Target, a D-alanyl-D-alanine dipeptidase from Alcaligenaceae: MSSPLVVITEQTHGVKIELAYATENNFTGKLIYKHATCVLHQDAEVCLKKAVEHAKRAGLTIVIYDAYRPGKAQQKLWDFLPDDHYVTPPEKGSAHTRGVAIDLGLIDQHGNVLDMGTGFDDMTNLSHTDNADLPPHIVQNRAILLGIMLHAGFKEIKYEWWHYQLPNAFDYPLLDSDLVEVV

Starting binder, a nanobody (VHH) of 122 residues: QVQLVESGGGLVQAGASLRLSCAASGSYDESSVRIVGWYRQAPGKQRELVAAIFPDLPIINYADSVKGRFTISRDRAKNMVYLQMNSLKPEDTAVYYCNFLIMGYVGFSNSWGQGTQVTVSS

This is the structural model for those sequences.
Amino acid sequence: MSSPLVVITEQTHGVKIELAYATENNFTGKLIYKHATCVLHQDAEVCLKKAVEHAKRAGLTIVIYDAYRPGKAQQKLWDFLPDDHYVTPPEKGSAHTRGVAIDLGLIDQHGNVLDMGTGFDDMTNLSHTDNADLPPHIVQNRAILLGIMLHAGFKEIKYEWWHYQLPNAFDYPLLDSDLVEVV
Amino acid sequence: QVQLVESGGGLVQAGASLRLSCAASGSYDESSVRIVGWYRQAPGKQRELVAAIFPDLPIINYADSVKGRFTISRDRAKNMVYLQMNSLKPEDTAVYYCNFLIMGYVGFSNSWGQGTQVTVSS
Repeated sequence: MSSPLVVITEQTHGVKIELAYATENNFTGKLIYKHATCVLHQDAEVCLKKAVEHAKRAGLTIVIYDAYRPGKAQQKLWDFLPDDHYVTPPEKGSAHTRGVAIDLGLIDQHGNVLDMGTGFDDMTNLSHTDNADLPPHIVQNRAILLGIMLHAGFKEIKYEWWHYQLPNAFDYPLLDSDLVEVV
Repeated sequence: QVQLVESGGGLVQAGASLRLSCAASGSYDESSVRIVGWYRQAPGKQRELVAAIFPDLPIINYADSVKGRFTISRDRAKNMVYLQMNSLKPEDTAVYYCNFLIMGYVGFSNSWGQGTQVTVSS
């Protein structure tokens, strides 16, 4: 049976791909992925295409910071910070390892990343999706992302403004694929 | 931009101690610093974590190979980061790098020093 995983590219999907874990610029300080290969479960890809259409109508471009994360990569994140407040334990399995989660932001028509109040993977409480203490322009930008992603069929989570996943994400099995090669 | 300068490396015998220092300077927002650490790179190998402090969390992380022998510490008032290395082994031979991981507008940014050589002879 063929894998349910599909490769996402800037050309085929009209997104920007800036995978943080394919660089040293992530919370571990180390390269995690050998290559910047962006992959999603086919069900999440359907929703992403809708999200891209909605973003375009608003004059915005989606920038993807992470997507499918192999179990070996999840283990590396856990080994660096073994605290389930911040990293999903490998045995529980992240929605990313099921291929149905995406971490993202928005780029405006001038090429500027919309200010979300914190950067990707900032583990402070200011990154919580419903934080009440943010300036109005940050609240507006997060609301724009929320509207785009919910309309496309994704759901938010409480703890990370950048993270969206399919409804019932944890009903999807953990996937094991070398499409994203781990260092 | 934060600028990092390591010092304190050298040639020592197995079993000896060394203390590495890292001077942090330049313009940066301390409230944006998320991780302060030491990494090392031996010839022909990839750079690896040695020790990391998470300033906003009660967590200090050490590589298994150095637990119990190495201690990371930070003096914020002096903008110094230290690595106390005891019971040194030949396999600790490497260039040691100081690292700040800073949360920027979009995401993390790493700042690295130029490194200091530690050579442990048997």

The site lay mostly on target loops. The binder's CDR3 spanned the target stretch E24 to F27, target Y65 and the loop from V113 to D122, while binder R34 in CDR1 formed a salt bridge with target D122. CDR2 and nearby CDR1 and framework residues gathered around target F80, L81 and Y86.

Residues are numbered sequentially along each chain, not by an antibody scheme. Each variant was made from the best design so far, called the reference, and compared with it. All structures and binding effects described here were computed, and none were measured.

In silico, F54L lowered affinity for the target. Binder F54 in CDR2 had rested against target F80 and L81, whereas the leucine met target Y86 instead, and binder I59 also lost L81. The smaller side chain probably left this hydrophobic patch less well covered. The starting design remained the reference.

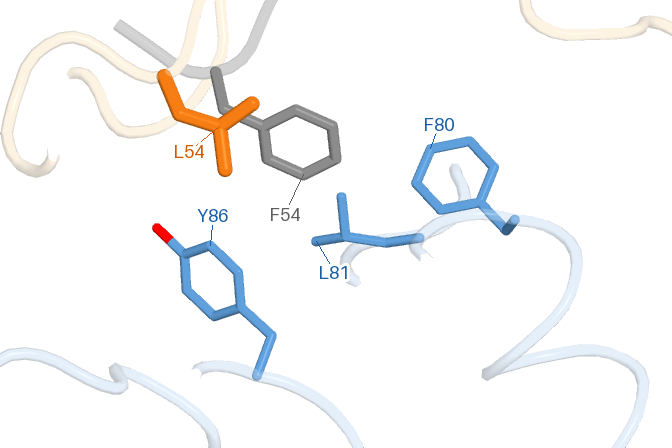
F54L beside target F80, L81 and Y86, with the old side chain in gray, the new one in orange and target residues in blue. These views use one predicted model apiece and draw its polar contacts as dashes; the text counts only contacts that most of the models share.

For S32L+I59L, the computed verdict was an improved binder, and it became the reference. Binder position 32 in CDR1 made no lasting target contact as either residue, and position 59 in CDR2 lay against target L81 before and after. Binder L101 lost its contact with target N26. These contacts did not explain the gain, and neither swap was tested alone.

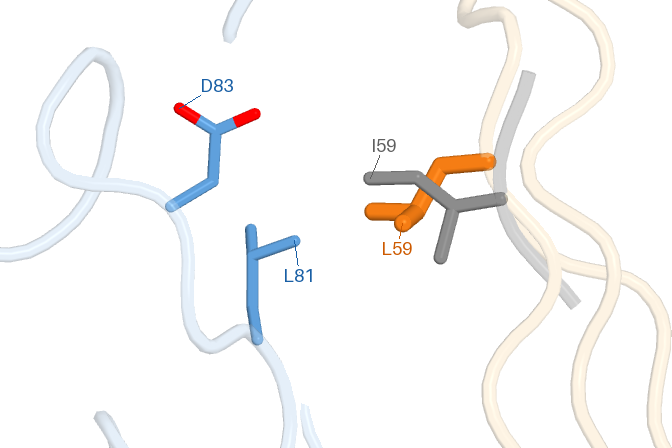
I59L with target L81 and D83.

Variant L101S+G107T behaved in the model as a binder about equivalent to the reference, and was not kept. In CDR3, serine at 101 gave up most of the leucine's packing against target F27, while threonine at 107 added a hydrogen bond to the backbone of target N25. Binder N110 traded a hydrogen bond with target N25 for one with N26, and binder W112 reached target G29. Gains and losses may have cancelled.

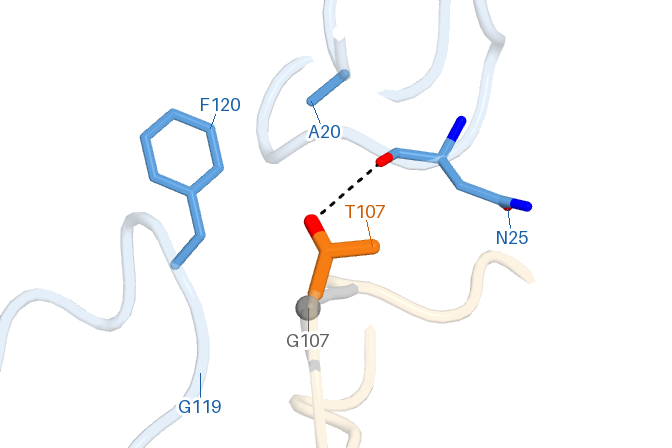
G107T with target A20, N25, G119 and F120.

Predicted binding under R34K+S109N was severely impaired. Binder R34 had paired with target D122 and leaned on T124, but the lysine only grazed D122. Binder F54 also lost target L81. Position 109 in CDR3 hardly met target N25 in either form, which made the lost salt bridge the likelier cause. Lysine keeps the charge but lacks arginine's reach and its broad hydrogen-bonding group.

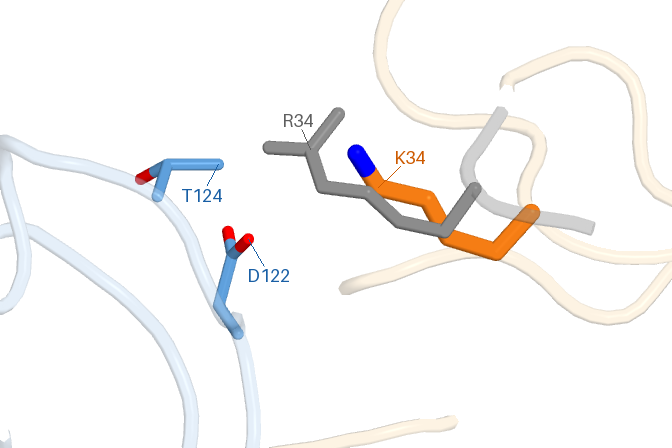
R34K with target D122 and T124.

For G107F, the computed call was far better, and this variant became the reference. The CDR3 glycine had only brushed target G119 and F120, whereas the phenylalanine settled against target E18, A20, Y65 and F120. The ring probably filled space that glycine left empty, burying nonpolar surface beside the target's own aromatics. Elsewhere, binder Y39, Q46 and N61 gained packing against target F80, V183 and P82, respectively, while binder I35 lost target F27 and binder N110 lost its bond to target N25.

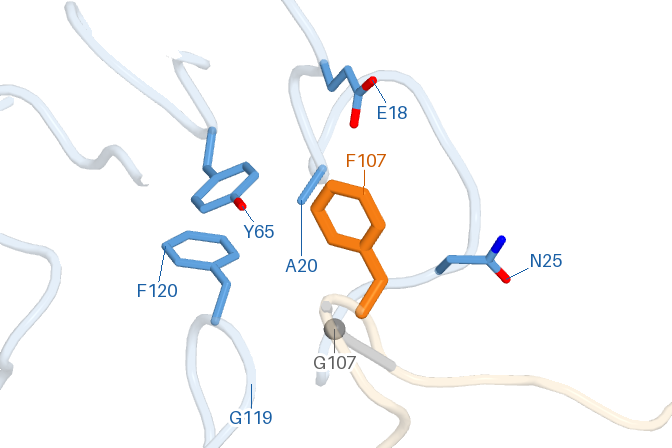
G107F with target E18, A20, N25, Y65, G119 and F120.

The F107W variant was compared with the new reference, and its predicted binding was judged worse. Tryptophan still touched target E18, A20 and Y65, but no longer F120. Among other losses, binder Y105 stopped packing against target V113 and binder W112 lost a hydrogen bond to target E24. The larger ring may have fitted this space poorly and displaced the loop.

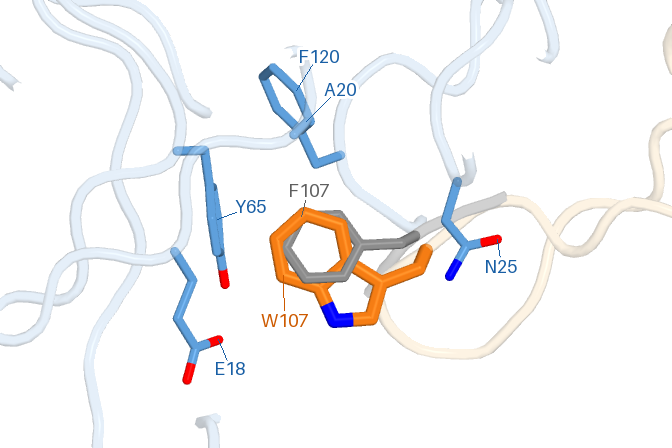
F107W with target E18, A20, N25, Y65 and F120.

In silico, F54W reduced affinity for the target. The tryptophan kept both of phenylalanine's partners, target F80 and L81, so the local contacts offered no explanation. Further away, binder N61 lost target P82, and binder Q46 and W112 lost contacts too. With leucine also unfavorable, this CDR2 position appeared to prefer the size and shape of phenylalanine.

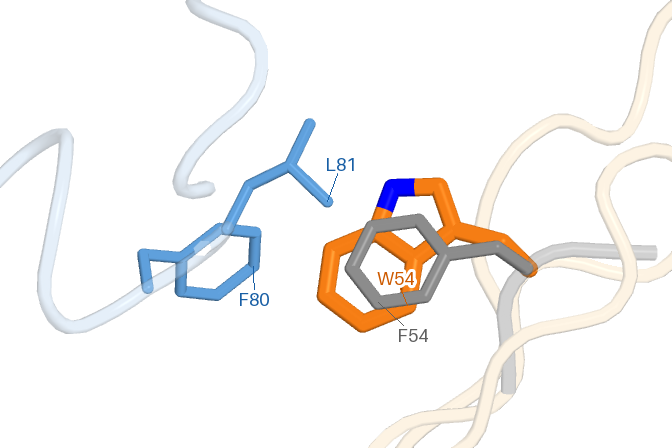
F54W with target F80 and L81.

For M103Q+F107H, the predicted verdict was a greatly impaired binder. Glutamine at CDR3 position 103 retained methionine's contacts with target G119 and D122. Histidine at 107 hydrogen-bonded to target E18 and stayed against Y65, but left A20 and F120. Both swaps put polar groups where nonpolar ones had packed, and the new bond may not have repaid the cost of removing water from them. Their shares of the loss could not be separated.

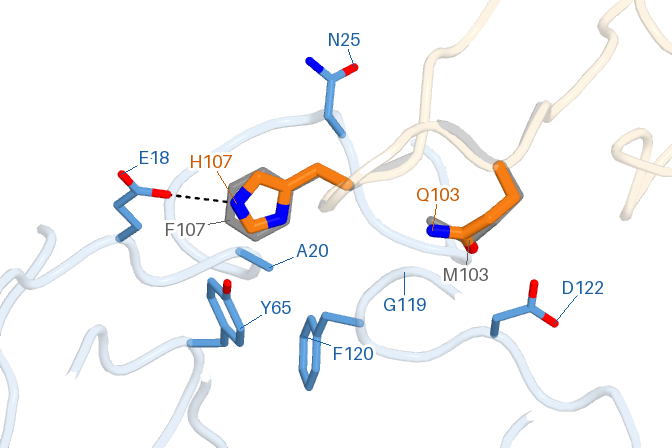
M103Q+F107H with target E18, A20, Y65, G119, F120 and D122.

Variant R34Y behaved in the model as a badly compromised binder. The tyrosine lay against target M123, and the salt bridge to target D122 disappeared. A neutral ring cannot supply a countercharge for aspartate. As a lone swap, this strengthened the inference that the binder depended on pairing arginine with that carboxylate.

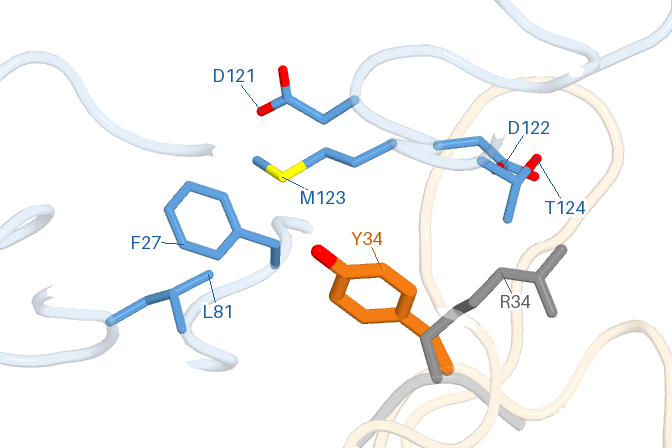
R34Y with target F27, L81, D121, D122, M123 and T124.

Modelled binding under F108L was sharply impaired. Binder F108 in CDR3 had spanned target N26, F27 and D121, and leucine held the first two but lost D121. Binder Y39 also lost target K30, and binder N61 its bond to the backbone of target D79. A flat ring seemed necessary to bridge the two target loops, which the shorter, branched leucine did not do.

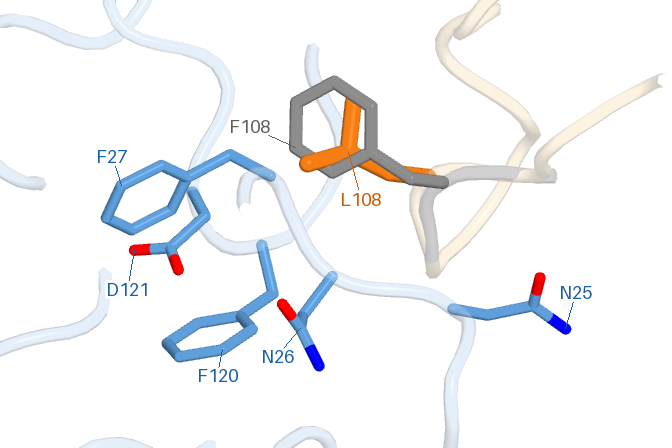
F108L with target N25, N26, F27, F120 and D121.

For F108Y, the computed call was no real difference, so the reference kept F108. Tyrosine preserved the packing against target N26, F27 and D121, consistent with a need for the ring, and added a hydrogen bond to the D121 backbone without net benefit. Binder Q46 lost target V183 and binder Y39 lost target F80. Since that happened here at no evident cost, those losses were weak explanations for other outcomes.

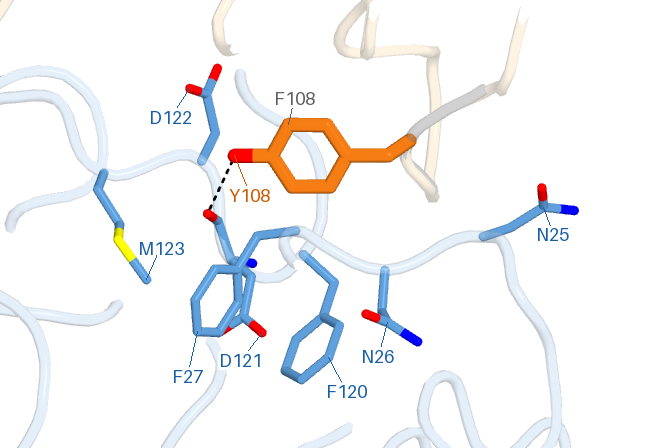
F108Y with target N25, N26, F27 and F120 to M123.

The I35Y variant was set against the reference, and its predicted binding was judged far worse. Both side chains at this CDR1 position touched target F80. Around them, binder L101 moved from target G29 to F27, binder L59 gained target L81, and binder Y39 came off F80. The bulkier tyrosine may have crowded this region, although the contacts did not account for so large a drop.

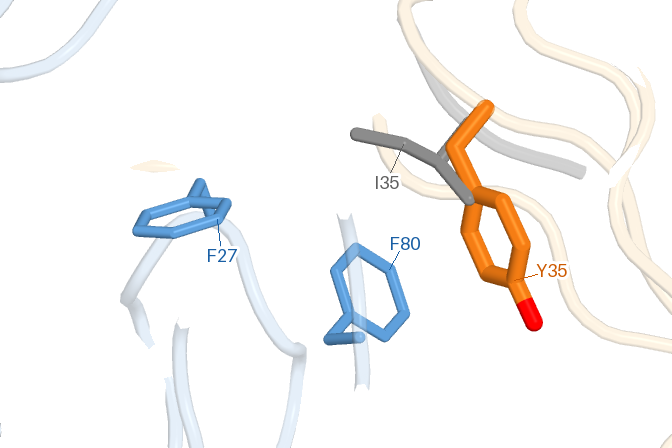
I35Y with target F27 and F80.

In silico, L101Y+Y105G lowered affinity by a wide margin. Tyrosine at CDR3 position 101 added packing against target T28 and a hydrogen bond to the backbone of G29. Glycine at 105 merely skimmed target G119, where binder Y105 had both packed against target V113 and D115 and bonded to their backbone. Losing that anchor, perhaps with added loop flexibility, was the more plausible cause, though neither swap was isolated.

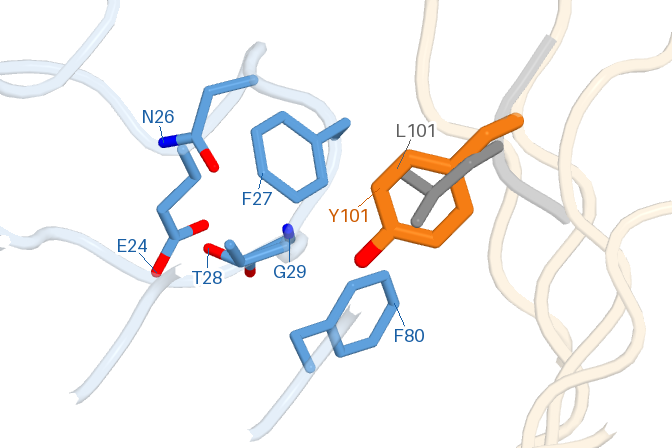
L101Y with target E24, N26, F27, T28, G29 and F80.

For G104R+F107Y, the computed verdict was a heavily impaired binder. Binder G104 in CDR3 had lightly touched target G119, and the arginine found no stable partner. Tyrosine at 107 resembled the earlier histidine, bonding to target E18 and keeping Y65 while leaving A20 and F120. Its hydroxyl may have drawn the ring out of place, or the loop may have needed glycine's backbone freedom at 104.

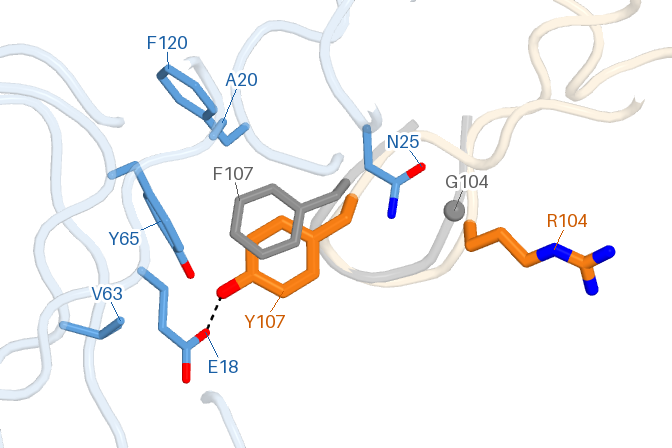
G104R+F107Y with target E18, A20, N25, V63, Y65 and F120.

Variant L59Y behaved in the prediction as a compromised binder. Binder L59 in CDR2 only just reached target L81 in this reference, and tyrosine packed against it more fully. However, neighboring binder N61 lost target P82. The ring may have gained its own contact at the expense of the surrounding fit.

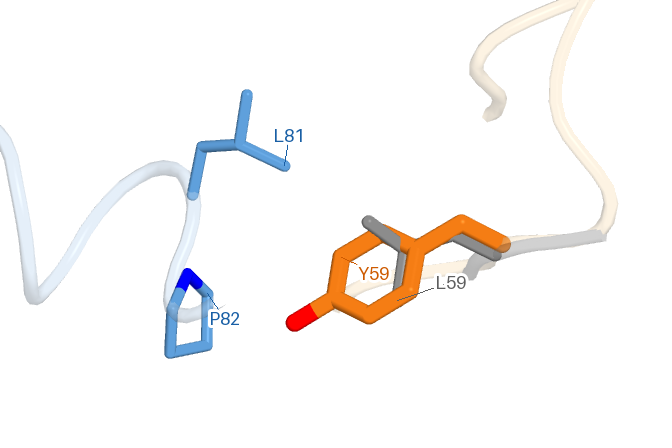
L59Y with target L81 and P82.

Predicted binding under M103R+N110S was strongly impaired. Arginine at CDR3 position 103 kept the contacts with target G119 and D122 and bonded to the backbone of F120, but formed no salt bridge. Serine at 110, in the same loop, lost asparagine's hydrogen bond to the backbone of target E24. Either that loss or an unpaired positive charge at the interface could have been responsible.

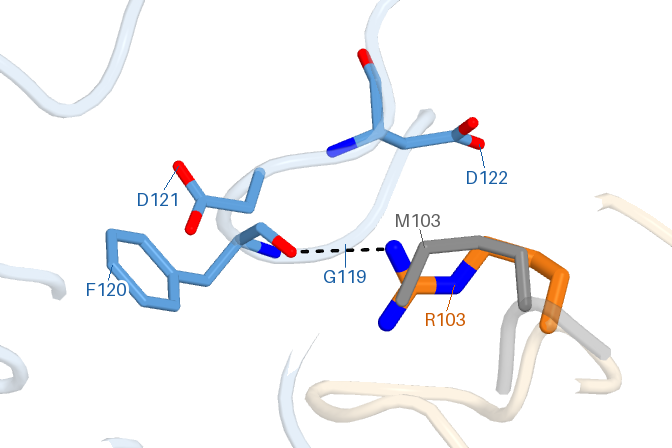
M103R with target G119, F120, D121 and D122.

The best design overall was S32L+I59L+G107F, which had a confidently modelled interface and was predicted to bind far better than the start.

Its sequence: QVQLVESGGGLVQAGASLRLSCAASGSYDESLVRIVGWYRQAPGKQRELVAAIFPDLPLINYADSVKGRFTISRDRAKNMVYLQMNSLKPEDTAVYYCNFLIMGYVFFSNSWGQGTQVTVSS

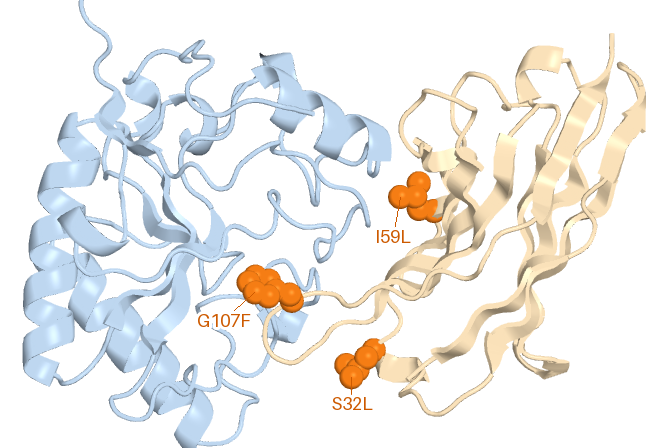
The whole final complex, with the target in pale blue, the binder in pale orange and the side chains of S32L+I59L+G107F as orange spheres.

Against this target, the predictions favored an aromatic CDR3 supported by a salt bridge from CDR1. Binder position 107 did best as phenylalanine, lying against target E18, A20, Y65 and F120. Binder position 108 accepted phenylalanine or tyrosine to span target N26, F27 and D121, and position 34 called for arginine opposite target D122. Around target F80 and L81, the favored binder residues were hydrophobic and of a particular size: I35, F54 and L59, although the gain with L59 was never separated from L32. Binder M103, G104, Y105 and N110 were changed only in pairs, so the case for keeping them was less direct, with Y105 having the clearest structural role.

The predictions argued against replacing binder R34, even with lysine, against shrinking the rings at 54 or 108 to leucine, and against adding bulk beyond I35, F54, L59 or F107. Polar replacements at 103 and polar rings at 107 also appeared only in much poorer variants, always alongside another swap. Overall, they favored a close nonpolar fit over extra hydrogen bonds bought at the expense of packing.